# Substitutions in a nanobody against adenosylmethionine decarboxylase

Target, adenosylmethionine decarboxylase: MQGLHLIADLYQCECNPKFLLDRDVLESKCVQFCQDAGLTPLGAYFYQFTHDTGEQAGVTGTVVLAESHVAIHTWPETGAVTLDIYVCNFSRDNSDRARAVYDKLVAMLKPGQIQAQDIMRGELPLAAAA

Starting nanobody, numbered sequentially: QWQLVESGGGLVQAGGSLRLSCTASGFTDSILYMGWYRQTAGNEREWVAFIFRGGYTIYADSVKGRFTISRDNAKNTVYLQMNSLKPEDTAVYYCATWRPEGTRQVTYWGQGTPVTVSS

Co-folded model of the target and the binder:
């Protein structure tokens, strides 16, 4: 189960507001970017948060991939987005595909500031030699 | 019955300024998102500026640094201050809000206010 997990917090996103507010638009883009990168979407679930008065308050969602997943959550009121992209590398190395999805999302969302980490999952640490 | 009414458009020379206003009526205090769009003949409406509930603002690349969006919650009004205007800013400017209704996403548009920037 070795794989690459890209985790990012995006701040002050300066994009078209529909990418922060609209469930259907954000879902379509996330699925499209996965397909374009050569990953295999199996399904998606995106939820439209609303205020008590009916207005959009953000979106949370996941694209389920044969290779694992993309997850994203938007906070329009502050222009913030959290995302993670995890791919398993069992049958082939999907790391470049995961990075392509990440790059497309960042380019679309146009953050003013990013805090990001690359985490390798499923690796065992090397034992220290005596 | 809801209504969005724009005002402040007109003719201005390049380098000049205009301030657009959009007043919302018939909505509850709950209008949390408002934006400005513009349209030239034969083209789709393009997003210009948007202001979120918490006061966070975003701008299209073509207007960043020249336009400023703001709101007055007490008057339920959104403003677009347009400085350093260029002929390519010539368009009909619309204010809009974007709300879910039932299972559908609905955009509410104003009537538009024309802006002409002469060279």
């Amino acid at each position: 189960m070795q794989g690459l997990h890209l985790i990012a917090d995006l701040y002050q996103c300066e994009c078209n507001p529909k990418f922060l507010l609209d469930r259907d638009v954000l879902e379509s883009k996330c699925v499209q970017f996965c397909q374009d990168a050569g990953l295999t979407p199996l399904g998606a679930y995106f939820y439209q948060f609303t205020h008590d008065t009916g207005e959009q308050a953000g979106v949370t969602g996941t694209v389920v991939l044969a290779e694992s997943h993309v997850a994203i959550h938007t906070w329009p009121e502050t222009g913030a987005v959290t995302l993670d992209i995890y791919v398993c590398n069992f049958s082939r190395d999907n790391s470049d595909r995961a990075r392509a999805v990440y790059d497309k999302l960042v380019a679309m969302l146009k953050p003013g500031q990013i805090q990001a980490q690359d985490i390798m999952r499923g690796e065992l640490p090397l034992a220290a030699a005596a | 019955q809801w209504q969005l009414v724009e005002s402040g458009g007109g003719l201005v020379q390049a380098g000049g300024s205009l301030r657009l206003s959009c007043t919302a009526s018939g909505f509850t205090d709950s209008i949390l998102y408002m934006g400005w769009y513009r349209q030239t003949a034969g083209n789709e409406r393009e997003w210009v500026a948007f202001i979120f509930r918490g006061g966070y603002t975003i701008y299209a690349d073509s207007v960043k640094g020249r336009f400023t969006i703001s709101r007055d919650n007490a008057k339920n009004t959104v403003y677009l201050q347009m400085n350093s205007l260029k002929p390519e800013d010539t368009a009909v400017y619309y204010c809009a809000t974007w709300r879910p209704e039932g299972t559908r996403q609905v955009t509410y548009w104003g009537q538009g206010t024309p802006v002409t920037v002469s060279s």

Every structure and binding outcome here is predicted by computation, and none has been measured.

## S30G, Y33F and Y56D

In the starting nanobody, CDR1 residue Ser30 grazes target Glu55, while Tyr33 lies against target Leu21 and hydrogen-bonds to Glu77 and the Gln56 backbone. In CDR2, Tyr56 rests on target Gln12, Thr78 and Gly79 and bonds to the Cys13 backbone.

Together, the substitutions are predicted to weaken binding, so the starting design remains the parent sequence. No reliable pose emerges. Losing the Tyr33 hydroxyl or the Tyr56 ring could be responsible.

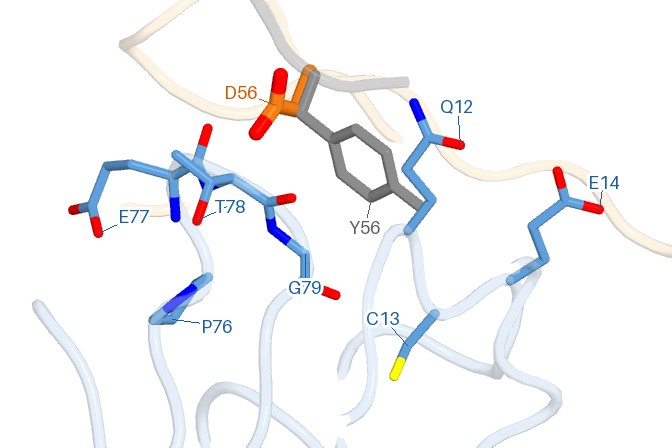
Y56D overlaid on the parent pose near target Gln12, Cys13 and Thr78, with the old side chain gray, the new orange and the target blue. In every panel, a dashed line is a polar contact in that particular model; the discussion ignores those that don't recur across predictions.

## G54A

Gly54 in CDR2 makes only glancing contact with target Glu77. Alanine here is favored by the calculation and joins the parent sequence.

It hardly reaches Glu77 either, but contacts change elsewhere: binder Tyr33, Trp98 and Pro100 gain packing on target Ala57, Leu21 and Thr50, respectively, while the Tyr33 bond to Gln56 disappears. Alanine may act indirectly, by restricting the loop's flexibility.

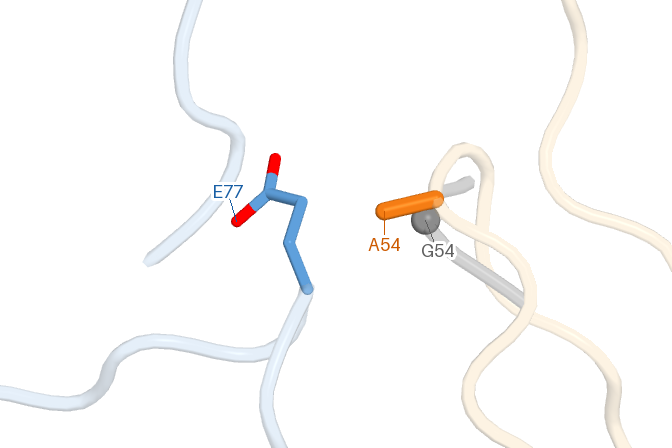
G54A beside target Glu77.

## Y56H

Binder Tyr56 now hydrogen-bonds to the target backbone at both Gln12 and Cys13. With histidine, predicted binding is reduced, and tyrosine stays.

The smaller ring keeps the packing and the Cys13 bond but loses the Gln12 bond, perhaps for lack of reach. Binder Pro100 also parts from target His51.

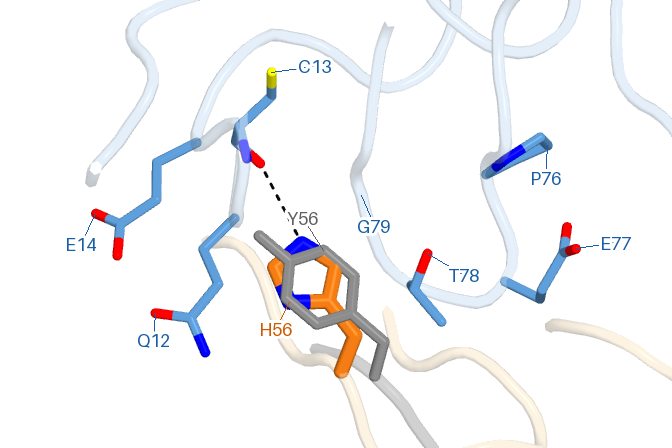
Y56H among target Gln12, Cys13, Thr78 and Gly79.

## Q105A

Gln105 in CDR3 touches target Leu21 and Gln48 and hydrogen-bonds to the Leu21 backbone. Shortening it to alanine is strongly disfavored by the calculation, and the mutant is dropped.

The model cannot place this nanobody with confidence. A methyl group probably cannot span the space that glutamine fills.

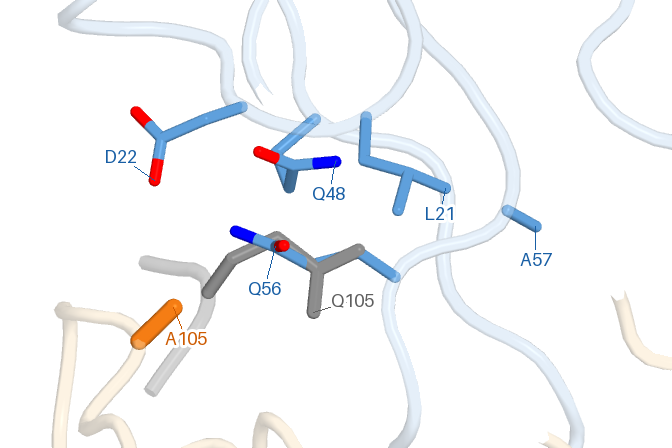
Q105A near target Leu21 and Gln48.

## R104K

Binder Arg104 forms a salt bridge with target Asp24, close to the positive charge of target Arg23. The predicted effect of lysine is strongly negative, so arginine remains.

There is no dependable pose to inspect. Since both residues are positive, arginine's reach or its broad hydrogen-bonding group may matter beyond charge.

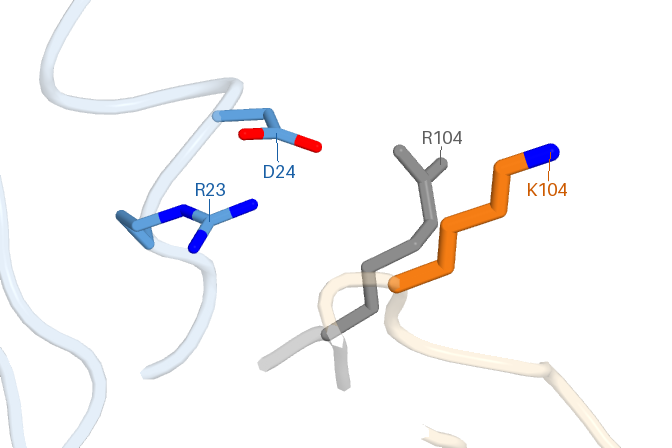
R104K beside target Arg23 and Asp24.

## P100N

Pro100 in CDR3 sits against target Thr50 and His51. Asparagine is predicted to weaken binding greatly in this parent sequence and is not adopted.

The mutant's placement is too uncertain to assign contacts. In this background, the loop may depend on proline's rigidity.

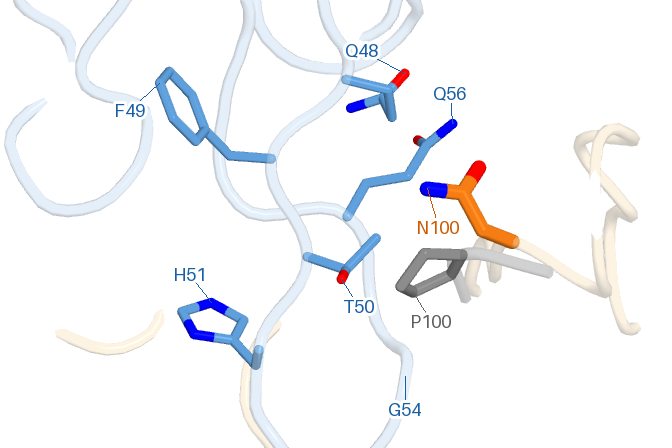
P100N near target Gln48, Thr50 and His51.

## F52S, Y56L and I58P

These substitutions all fall in CDR2. Phe52 contacts target Leu21, Pro76 and Glu77, Tyr56 covers target Gln12, Thr78 and Gly79, and Ile58 meets target Pro17. Predicted binding is greatly improved, and all three enter the parent sequence.

Ser52 hydrogen-bonds to the target's Glu77 backbone, Leu56 touches Thr78, and Pro58 rests on Glu14. Framework Tyr37 gains a bond to target Asn16. Smaller side chains and a rigid proline may seat the loop better, though no single substitution can be credited.

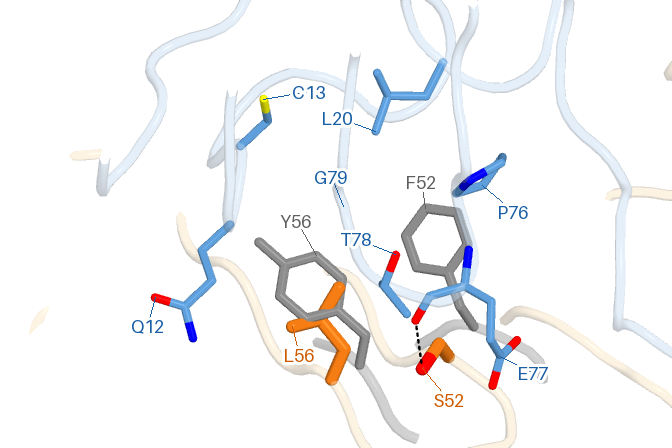
Y56L and F52S near target Gln12, Glu77 and Thr78.

## P58I, P100S and Q105T

Binder Pro58 touches target Glu14, Pro100 touches Thr50, and Gln105 lies against Leu21 and Gln48. Replacing all three leaves predicted binding essentially unchanged, and the parent sequence stands.

The pose shifts, with Ile58 still on Glu14. Ser100 hydrogen-bonds to target Thr50 and Gly54, and Thr105 to target Leu21 and Gln48. Losses elsewhere, including the Tyr37 bond to target Asn16, may offset these gains.

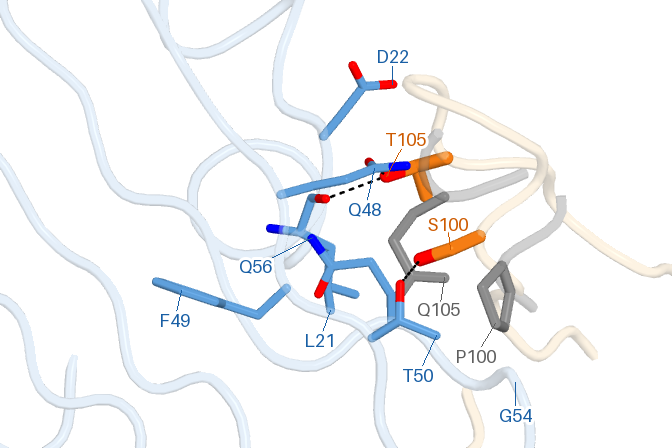
Q105T and P100S among target Leu21, Gln48, Thr50 and Gly54.

## Y33G, F50M and A54I

Binder Tyr33 nestles among target Leu21, Ala57, Pro76 and Glu77. Phe50 covers target Pro17 and Leu21, and the Ala54 backbone bonds to target Glu77. The calculation strongly disfavors this mutant, which is discarded.

No convincing complex is predicted. Removing two aromatic rings from a largely nonpolar patch is a plausible cause, although added bulk at position 54 could contribute.

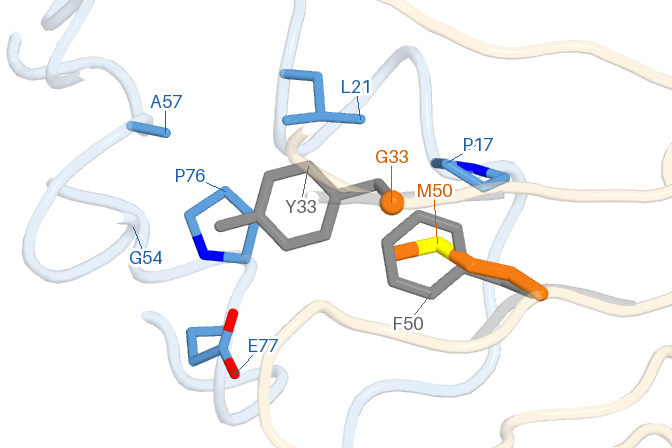
Y33G and F50M overlaid on the parent pose near target Pro17, Leu21 and Pro76.

## F50L

Here binder Phe50, lying over target Pro17 and Leu21, changes alone. The predicted effect is negative, so phenylalanine is retained.

Leucine keeps Pro17 but loses Leu21, and binder Ser52 and Ala54 lose contacts with target Glu77. Hydrophobicity alone seems insufficient, and the ring's breadth may help position CDR2.

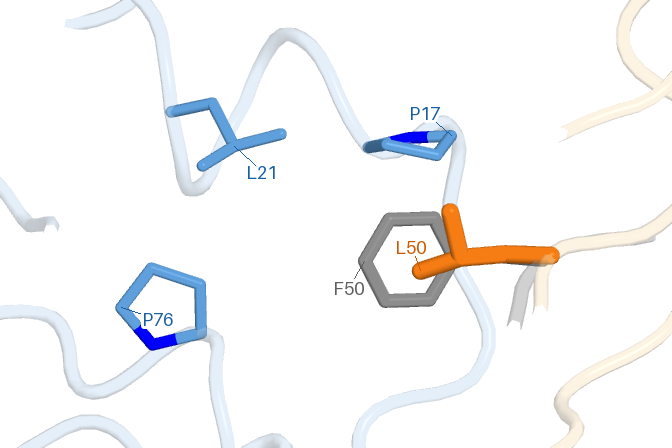
F50L beside target Pro17, Leu21 and Pro76.

## F50D

The same ring on target Pro17 and Leu21 now gives way to aspartate. Predicted binding is sharply reduced, and Phe50 again stays.

The pose is unresolved, but burying a charge against nonpolar side chains would probably carry a heavy desolvation cost.

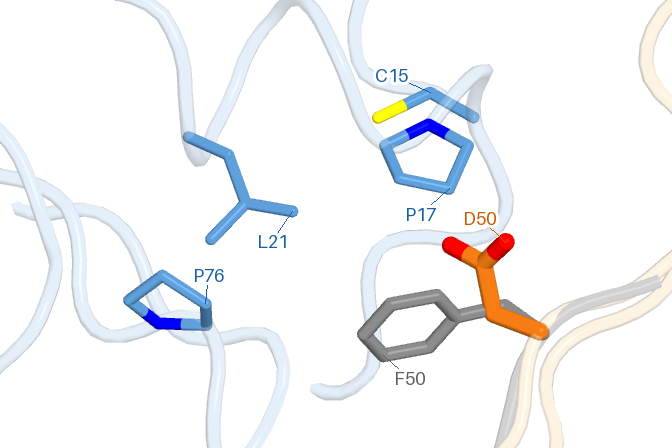
F50D overlaid on the parent pose near target Pro17 and Leu21.

## R104I

Binder Arg104 still pairs with target Asp24 beside Arg23. Isoleucine is predicted to weaken binding and is not kept.

It only brushes target Arg23, Gln48 and Thr50. The lost salt bridge apparently outweighs any relief from repulsion by Arg23.

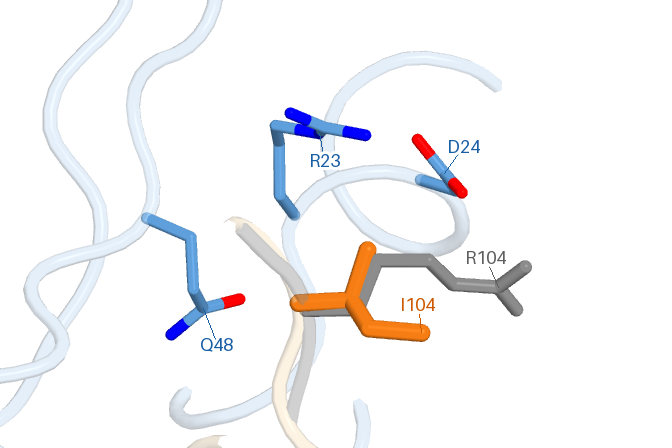
R104I near target Arg23, Asp24 and Gln48.

## Y33R, R53S and L56H

Binder Tyr33 lies against target Leu21 and Pro76, Arg53 hydrogen-bonds to the target's Thr53 backbone, and Leu56 touches target Thr78. The combination has a large negative predicted effect, leaving the parent sequence as it is.

Without a trustworthy pose, the cause is unclear. A charge at position 33 may suit Leu21 poorly, and histidine at 56 is already disfavored relative to tyrosine.

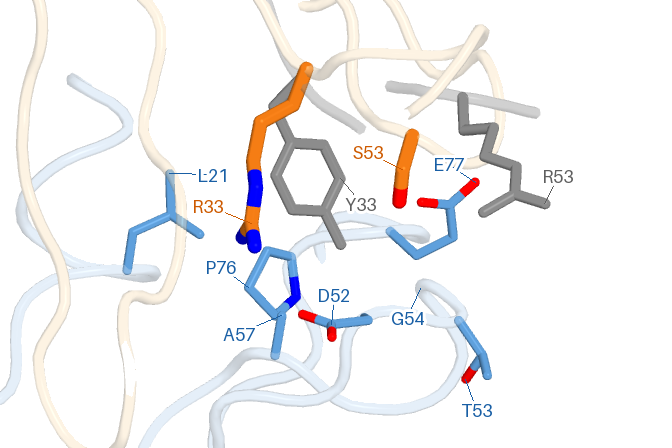
Y33R and R53S overlaid on the parent pose near target Leu21, Thr53 and Glu77.

## P58E

Binder Pro58 leans on target Glu14. Glutamate at this position is strongly disfavored by the calculation, so proline remains.

The model settles on no clear arrangement. Repulsion from Glu14 is a reasonable explanation, since uncharged proline and isoleucine are both accommodated here.

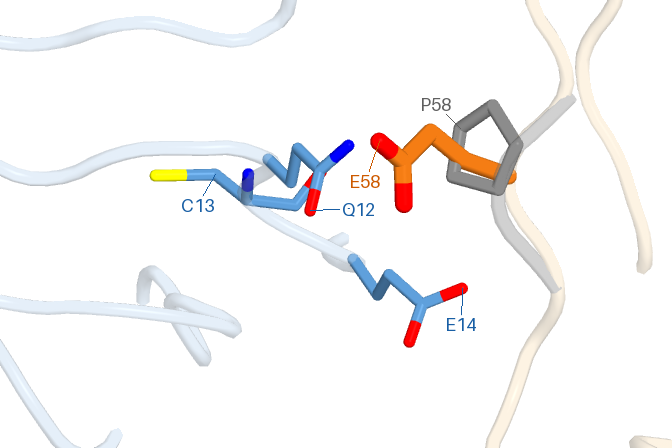
P58E overlaid on the parent pose beside target Glu14.

## Q105A with the remodeled CDR2

In the current parent sequence, Gln105 contacts target Leu21 and Gln48. With alanine, predicted binding is reduced, though less severely than before, and glutamine stays.

Ala105 touches Gln48 and bonds to it through the backbone, but no longer reaches Leu21. Side-chain size again appears to matter.

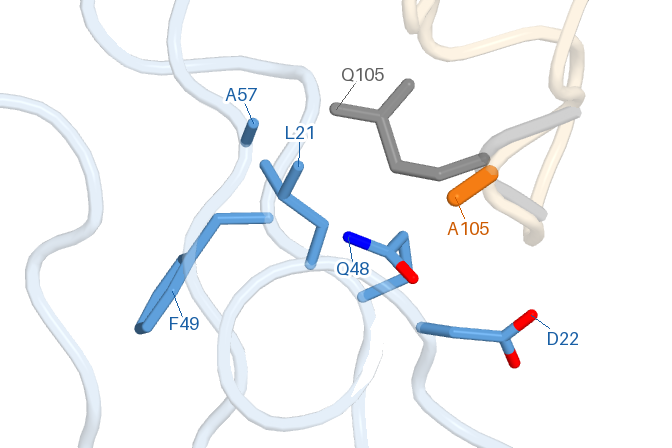
Q105A near target Leu21, Asp22 and Gln48.

## P100N with the remodeled CDR2

Binder Pro100 now touches target Thr50, having lost His51 when CDR2 changed. This time asparagine is predicted to strengthen binding, and it is carried forward.

Asn100 hydrogen-bonds to target Gln48 and Thr50, and its backbone pairs with that of target Gly54. The pose shifts, bringing binder Leu32 against target His51 and Glu55 while Tyr37 releases target Asn16. The reversal suggests that the altered CDR2 permits a seating in which the amide finds partners.

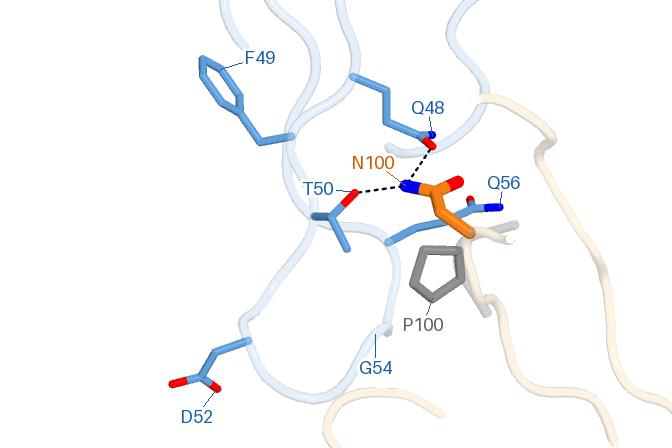
P100N among target Gln48, Thr50 and Gly54.

## The resulting design and what the target favors

The best design overall carries F52S, G54A, Y56L, I58P and P100N. Its predicted binding is greatly improved over the start, and its interface is modeled with confidence.

Final sequence: QWQLVESGGGLVQAGGSLRLSCTASGFTDSILYMGWYRQTAGNEREWVAFISRAGLTPYADSVKGRFTISRDNAKNTVYLQMNSLKPEDTAVYYCATWRNEGTRQVTYWGQGTPVTVSS

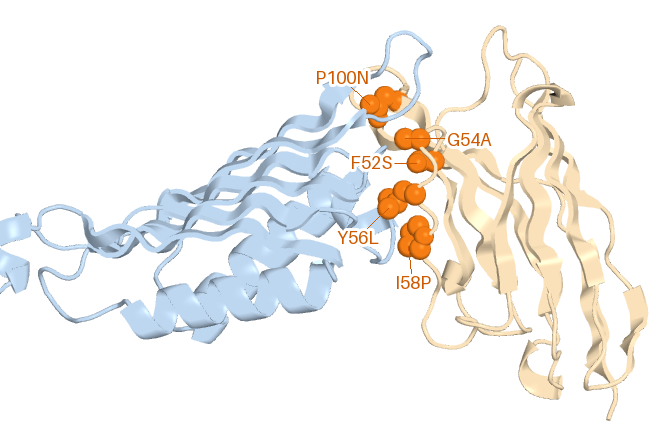
The final complex, with the target pale blue, the nanobody pale orange and side chains that differ from the start as orange spheres.

The predictions favor an aromatic core, with binder Tyr33, Trp47, Phe50 and Trp98 covering the target patch around Pro17 and Leu21. In CDR2 they favor alanine at 54 and, as a set, a small polar Ser52 at target Glu77, Leu56 near Thr78 and an uncharged Pro58 against Glu14.

In CDR3 they favor arginine at 104 and a polar side chain larger than alanine at 105, near target Gln48. Asparagine at 100, bonding to target Gln48 and Thr50, is favored only with the remodeled CDR2.

The calculations argue against shrinking or charging position 50, placing an acid at 58, and assuming that lysine can stand in for Arg104. They also suggest retesting a disfavored substitution once another loop has changed.